Substitutions in a minibinder against an acetyltransferase domain protein

The target is an acetyltransferase domain protein from Pseudomonadota.

Target sequence: MNQLQTRHAELSDIPSIEALIEYSVTELMMREYSDEQRRLSIGALFGVDRKLIEDRTYFVVESDGVIAGCGGWSFRRKAFGGEAVANREAGCLDPATEAAHIRAFYVHPQFARLGIATLLMKTSETAARERGFTRLQLTATLTGQHFYAKYGFQARERLDFLLPGDVRFPLVEMEFVCAEAERGGEPA

Starting binder sequence: SIAHLWKLLIRSMAFRANAAETGNLDELLKLAEETQKEAEASGDDSPEARKKFEKEFVKKMKKILIDSGNATDEQIAQLVEIVQVIIGPPN

Predicted complex (target, then binder):
């Protein structure tokens, strides 16, 4: 029953992931966000980023053939001044000086509290560290903030995402330094 | 309640978009609405009732899709997966 399998997301997973996002946002975020905020956020703030799937940095956890959660990370810098010049090697984050971005974590309501988010985070952290990153950052929902704090992320800044009709959606930026830095920076 | 899960399916952009691609959106929405009303009337929120309604819906949905002649095996599988994500509880 708890046969959890982690794999890379594929483009064919997009319809199922979209359904998961709709279910998760609608059902898990009621304490922190109004019905209007949650409804407007789907498609505007929450959605599938195909680039993460194409980059092979997005993961799915399955339980008995049902997607129980999804999430991943990005090594890409945000584009400035218009559309990116579409080269995957252009606009990559520098692992020596910049944090990898944790992206798009969603847990199926019926699989909550089964360690799905932790599994996805460890998978993402491992992959980011293999690419040379020692720091991670993310923008958390208020709903997810407690999970990231327990994992070891520290809150840095609160912000509002503007939804249609100037509806504000509060978020928190958080950062994490991978375990090696917790040794006080002392060389081995 | 299980009736609210059927309401979620009816409003799901993922379900609607994928159903529309097969040309069967109206008929599949009608089936989902009938199932939602049956689930509401039953008053039975047990895991067994949820699974029963899910299996019956999937069976009827597959028949509609196959009989239409417009849905590929992949499209049918994708719609089944969407339904299982929203309606199908873990064991």

However plausible they seem, the structures and binding effects described here are computed predictions, not measurements.

1. What is the expected binding outcome of histidine in place of the binder's Ile86? Result: Probably diminished binding relative to the starting design, which remains the incumbent, or best so far. Ile86, in helix 5, rests against target Ala19, whereas the histidine candidate has no reliable placement on the target. A polar ring may suit that small nonpolar surface poorly.

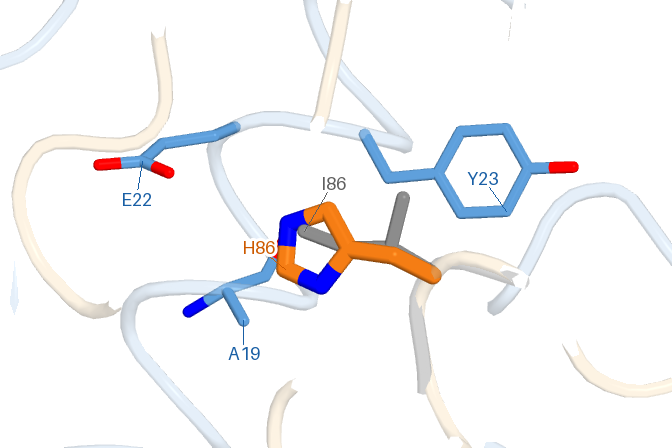
Histidine (orange) in place of Ile86 (gray), overlaid on the incumbent's pose, with target Ala19, Glu22 and Tyr23 in blue. The close-ups each come from a single predicted structure, whose polar contacts are dashed; the description keeps to bonds found in a majority of the models.

2. If threonine in place of binder Val85 were the only difference from the incumbent, would binding remain the same? Result: No, it is predicted to decrease. This helix 5 valine lies against target Ala19 and Leu20 and makes a backbone hydrogen bond to target His108. Threonine yields no dependable complex, perhaps because it puts a hydroxyl into a hydrophobic contact despite its similar shape.

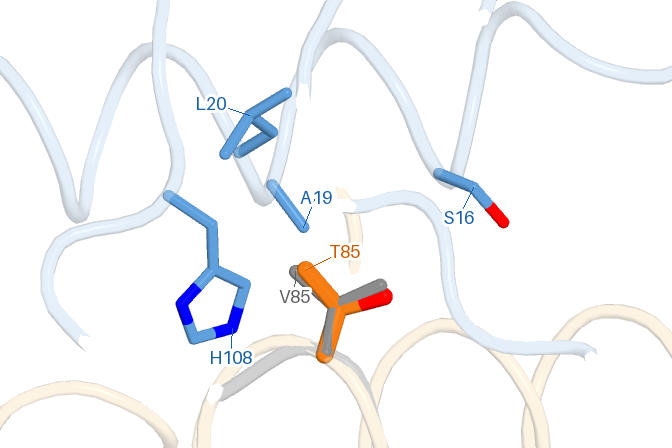
Threonine in place of Val85, overlaid on the incumbent's pose, with target Ser16, Ala19, Leu20 and His108.

3. Might a binder with asparagine in place of Leu5, valine in place of Ala39 and threonine in place of Val85 bind more poorly? Result: Yes, poorer binding is expected. Leu5 in helix 1 meets target Tyr23, while Ala39 in helix 3 has no consistent target contact. The candidate's position is uncertain, and since Thr85 is unfavorable alone, the other substitutions cannot be judged.

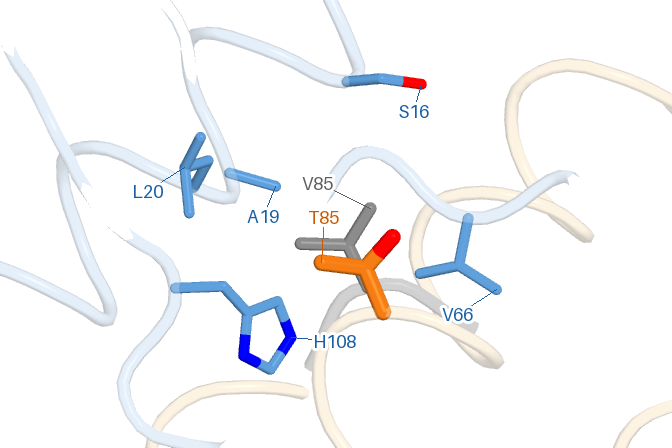
Threonine in place of Val85, overlaid on the incumbent's pose, near target Ala19, Leu20, Val66 and His108.

4. What is the expected outcome of phenylalanine in place of binder Trp6? Result: Probably diminished binding. Trp6, in helix 1, makes no lasting contact with the target, yet the candidate lacks a convincing bound arrangement. The contacts do not explain this, though the larger ring might support the binder's own fold.

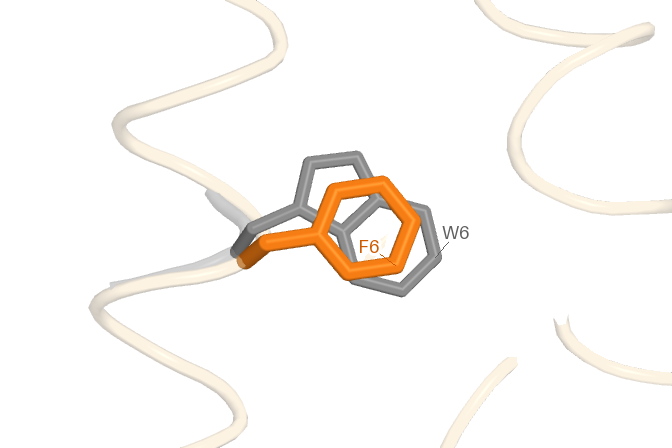
Phenylalanine in place of Trp6, overlaid on the incumbent's pose, with no target residue near enough to draw.

5. With glycine in place of binder Glu81 as the only difference, would binding remain the same? Result: No, it is predicted to increase, and this candidate becomes the incumbent. Glu81, in helix 5, hydrogen-bonds to target Ser16, which glycine only grazes. However, binder Val85 now settles against that serine, and binder Met13 against target Ile42. Removing the long side chain may allow a closer fit that outweighs the lost bond.

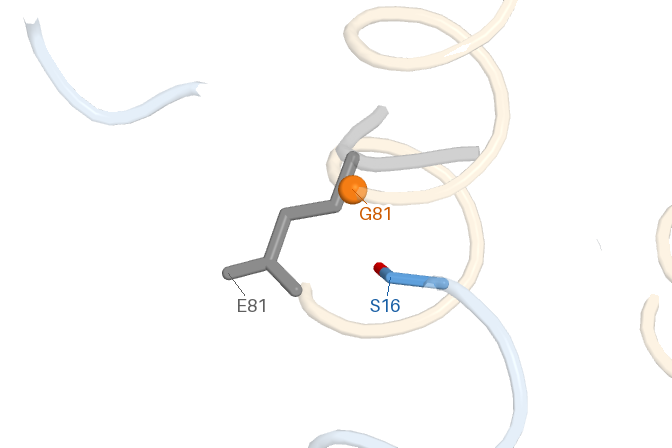
Glycine in place of Glu81, beside target Ser16.

6. Might arginine in place of the binder's Ser12 weaken binding? Result: Yes, much poorer binding is expected. This loop serine hydrogen-bonds to target Glu22, and with arginine no trustworthy complex emerges. Although its charge complements glutamate, arginine is probably too long to reproduce serine's close-range bond.

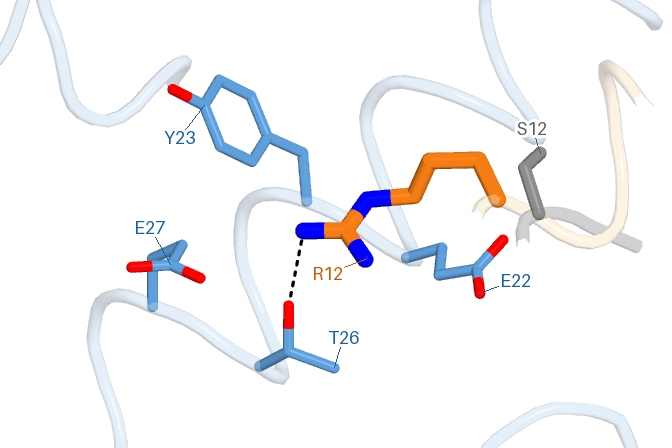
Arginine in place of binder Ser12, with target Glu22, Tyr23, Thr26 and Glu27.

7. What is the expected outcome of histidine in place of binder Ala14? Result: Probably greatly diminished binding. Ala14, in helix 2, nestles against target Glu18 and Ala19 while its backbone hydrogen-bonds to target Glu22. The histidine candidate cannot be placed reliably, suggesting that there is too little room for a ring.

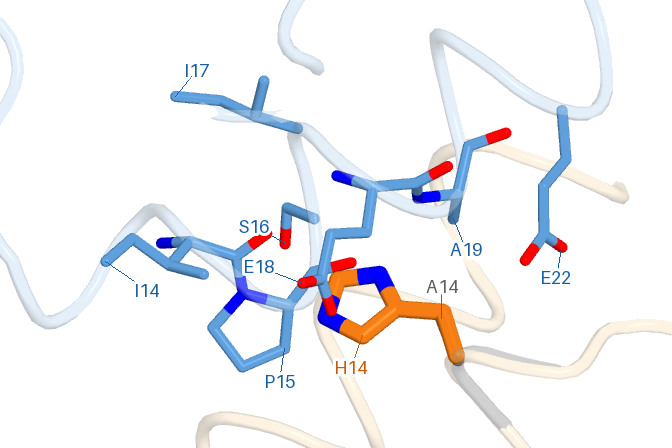
Histidine in place of Ala14, overlaid on the incumbent's pose, near target Pro15, Glu18, Ala19 and Glu22.

8. If the binder had proline in place of Met13, leucine in place of Ile82 and glutamine in place of Asn91, would binding remain the same? Result: No, it is predicted to decrease, and the binder sits differently. In helix 2, Met13 contacts target Ile42 and makes a backbone hydrogen bond to target Glu22. Proline, which has no amide hydrogen, loses that bond and merely skims target Glu18, Ile42 and Gly43. In helix 5, Ile82 covers target Pro15 and Ala19, whereas leucine meets target Ala19, Glu22 and Tyr23. The binder's terminal residue moves from faint contact with target Asn2 and Phe111 onto target Met30. The lost bond is a plausible cause, but no substitution is isolated.

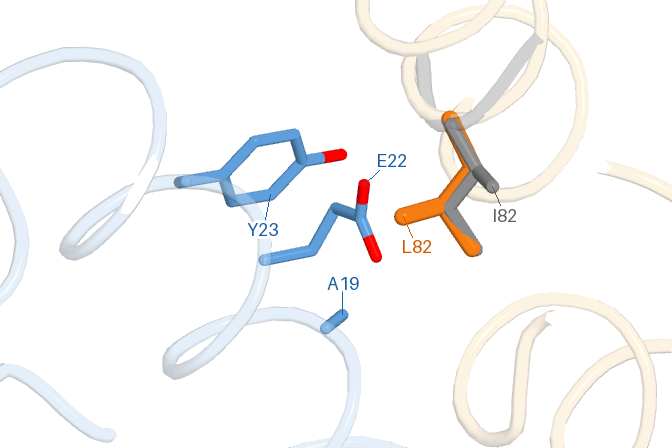
Leucine in place of Ile82, with the old binder overlaid on the new pose, near target Ala19, Glu22 and Tyr23.

9. Might the candidate with lysine in place of binder Ala17 bind more poorly? Result: No; it is predicted to bind far better and becomes the incumbent. Ala17, in helix 2, has no regular partner on the target, while lysine just reaches target Glu18. Attraction between opposite charges may help, though so light a contact does not fully explain so large a gain.

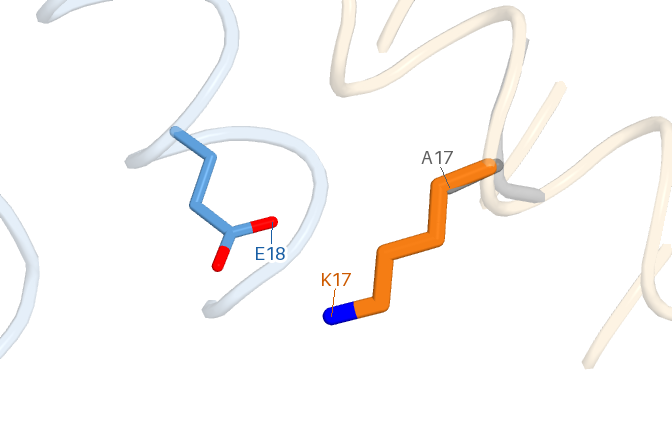
Lysine in place of Ala17, beside target Glu18.

10. What is the expected outcome of asparagine in place of binder Arg50? Result: Probably little change in binding, so the incumbent stays. Arg50, in helix 4, hydrogen-bonds to target Gln110, while asparagine makes no persistent contact. The bond appears dispensable, perhaps because water can satisfy both partners.

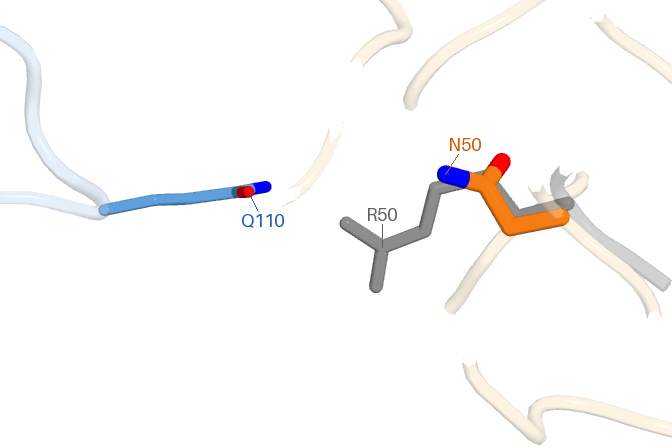
Asparagine in place of Arg50, with target Gln110.

11. If glutamine in place of binder Leu8 were the only difference, would binding remain the same? Result: No, it is predicted to decrease. Leu8, in helix 1, leans on target Tyr23 and Glu27. Glutamine keeps the tyrosine contact and hydrogen-bonds to the glutamate, but that bond apparently fails to make up for leucine's nonpolar surface.

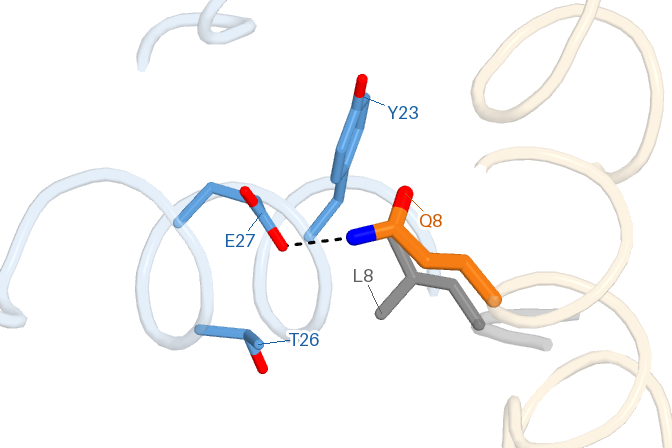
Glutamine in place of Leu8, with target Tyr23, Thr26 and Glu27.

12. Might a binder with phenylalanine in place of Leu8, leucine in place of Asn18 and glutamine in place of Asn91 bind more poorly? Result: No; better binding is expected, and all three pass into the new incumbent. Phe8 keeps target Tyr23 and exchanges target Glu27 for Glu22 and Thr26. Leu18, in helix 2, rests on target Pro15 as asparagine does, and Gln91 brushes target Met1 instead of Asn2. Binder His4 loses a hydrogen bond to target Glu27. The broad aromatic ring or the more hydrophobic partner for proline could be responsible, but their effects cannot be separated.

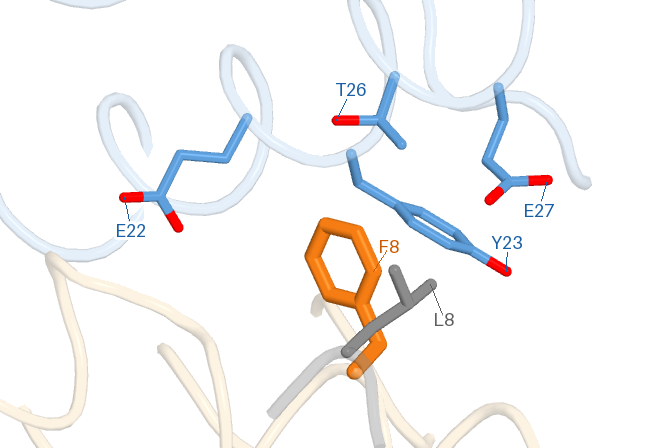
Phenylalanine in place of Leu8, with target Glu22, Tyr23, Thr26 and Glu27.

13. What is the expected outcome of isoleucine in place of Phe8, alanine in place of Gly81 and asparagine in place of Gln91 in the binder? Result: Probably diminished binding. Ile8 meets target Tyr23 and Glu27, giving up Glu22 and Thr26. Binder positions 81 and 91 keep their marginal contacts with target Ser16 and Met1, respectively, while binder Val85 loses its contact with target Ala19. Poorer packing in either region may contribute, though no single substitution can be blamed.

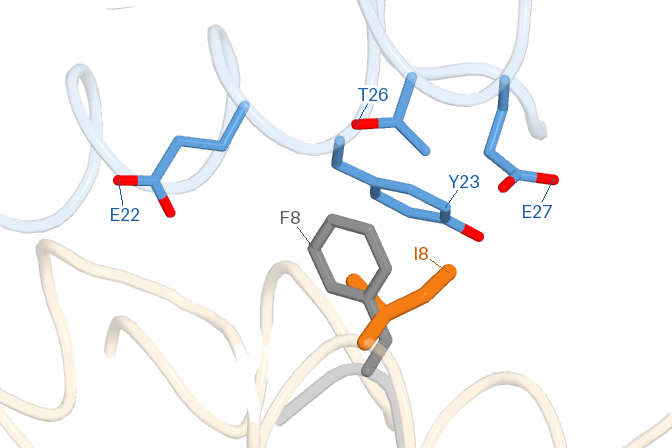
Isoleucine in place of Phe8, with target Glu22, Tyr23, Thr26 and Glu27.

14. If the binder had valine in place of Phe8, arginine in place of Met13 and tyrosine in place of Ile82, would binding remain the same? Result: No, it is predicted to fall sharply. In the incumbent, Phe8 spans target Glu22, Tyr23 and Thr26, the Met13 backbone bonds to target Glu22, and Ile82 covers target Pro15 and Ala19. The candidate has no well-defined binding position. Valine may be too short or tyrosine too bulky, and arginine could also contribute.

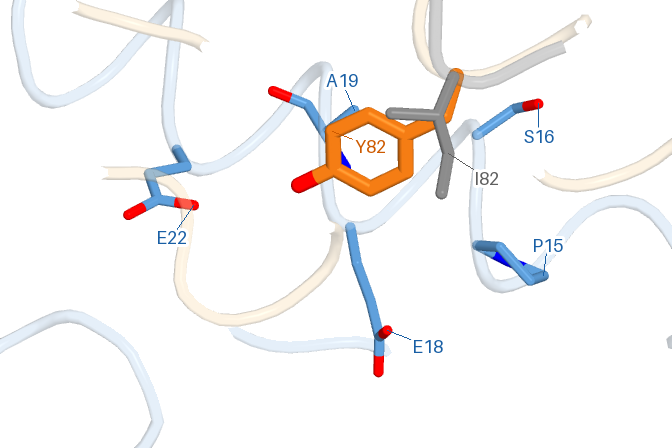
Tyrosine in place of Ile82, near target Pro15, Ser16, Glu18, Ala19 and Glu22.

15. Might leucine in place of binder Ala14 weaken binding? Result: Yes, far poorer binding is expected. Leucine still contacts target Glu18 and Ala19, but the backbone bond to target Glu22 disappears. Binder Leu18 and Ile82 also come off target Pro15, and binder Gln78 loses its hydrogen bond to the backbone of target Ser12. As with histidine here, extra bulk probably wedges the surfaces apart.

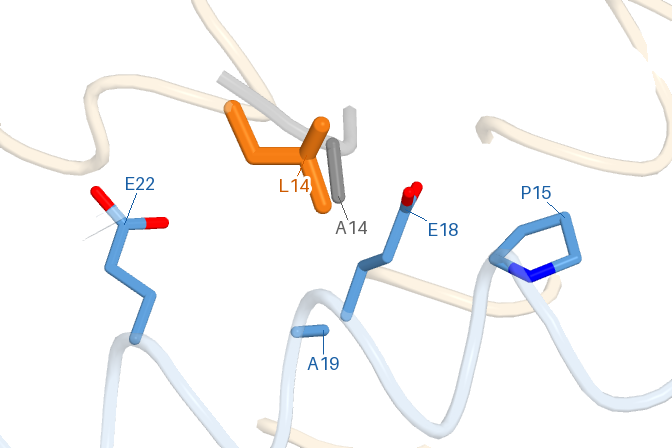
Leucine in place of Ala14, with target Pro15, Glu18, Ala19 and Glu22.

16. What is the expected outcome of asparagine in place of binder Val85? Result: Probably greatly diminished binding. The backbone bond to target His108 survives, but valine's packing against target Ser16, Ala19 and Leu20 is gone, and binder Ile86 loses target Ala19. Together with the threonine result, this suggests that the position needs a nonpolar side chain.

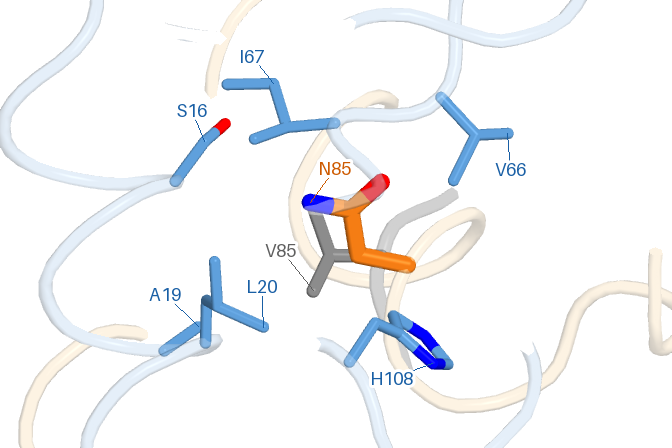
Asparagine in place of Val85, near target Ser16, Ala19, Leu20 and His108.

The best design overall is candidate 12, predicted to bind far better than the start, with a confidently modelled interface. It carries the substituted residues Phe8, Lys17, Leu18, Gly81 and Gln91.

Final binder sequence: SIAHLWKFLIRSMAFRKLAAETGNLDELLKLAEETQKEAEASGDDSPEARKKFEKEFVKKMKKILIDSGNATDEQIAQLVGIVQVIIGPPQ

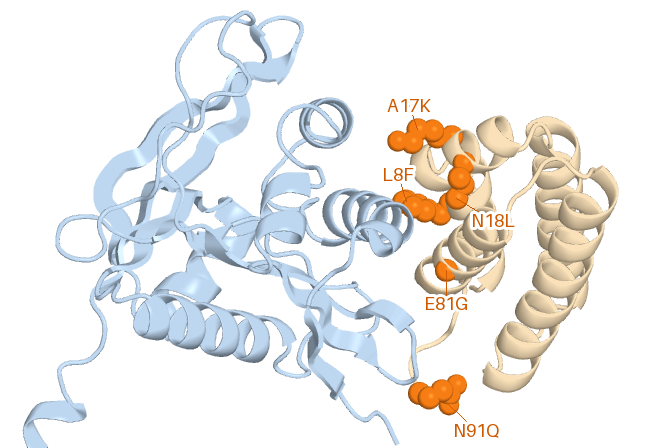
The final complex, with the target pale blue, the binder pale orange and side chains that differ from the start as orange spheres.

The predictions favor a binder that fits closely along the target helix running through Pro15, Ala19 and Tyr23. Nonpolar side chains at binder positions 82, 85 and 86 cover target Pro15, Ala19 and Leu20. Target Glu22 takes hydrogen bonds from binder Ser12 and the backbone at positions 13 and 14, an arrangement best served by a short polar residue at 12 and a small one, alanine, at 14. At the edges, binder Gln78 bonds to the backbone of target Ser12, and binder Pro90 rests on target Phe111.

Elsewhere in the binder, the predictions favor glycine at 81 and lysine at 17, near target Glu18, each on its own evidence. They also favor a large hydrophobic residue at 8, although Phe8 and Leu18 are supported only together with Gln91. They argue against bulk at 12 or 14, polar replacements at 8, 85 or 86, and exchanging Trp6 for phenylalanine. A hydrogen bond gained at the expense of a snug nonpolar fit is expected to be a poor trade.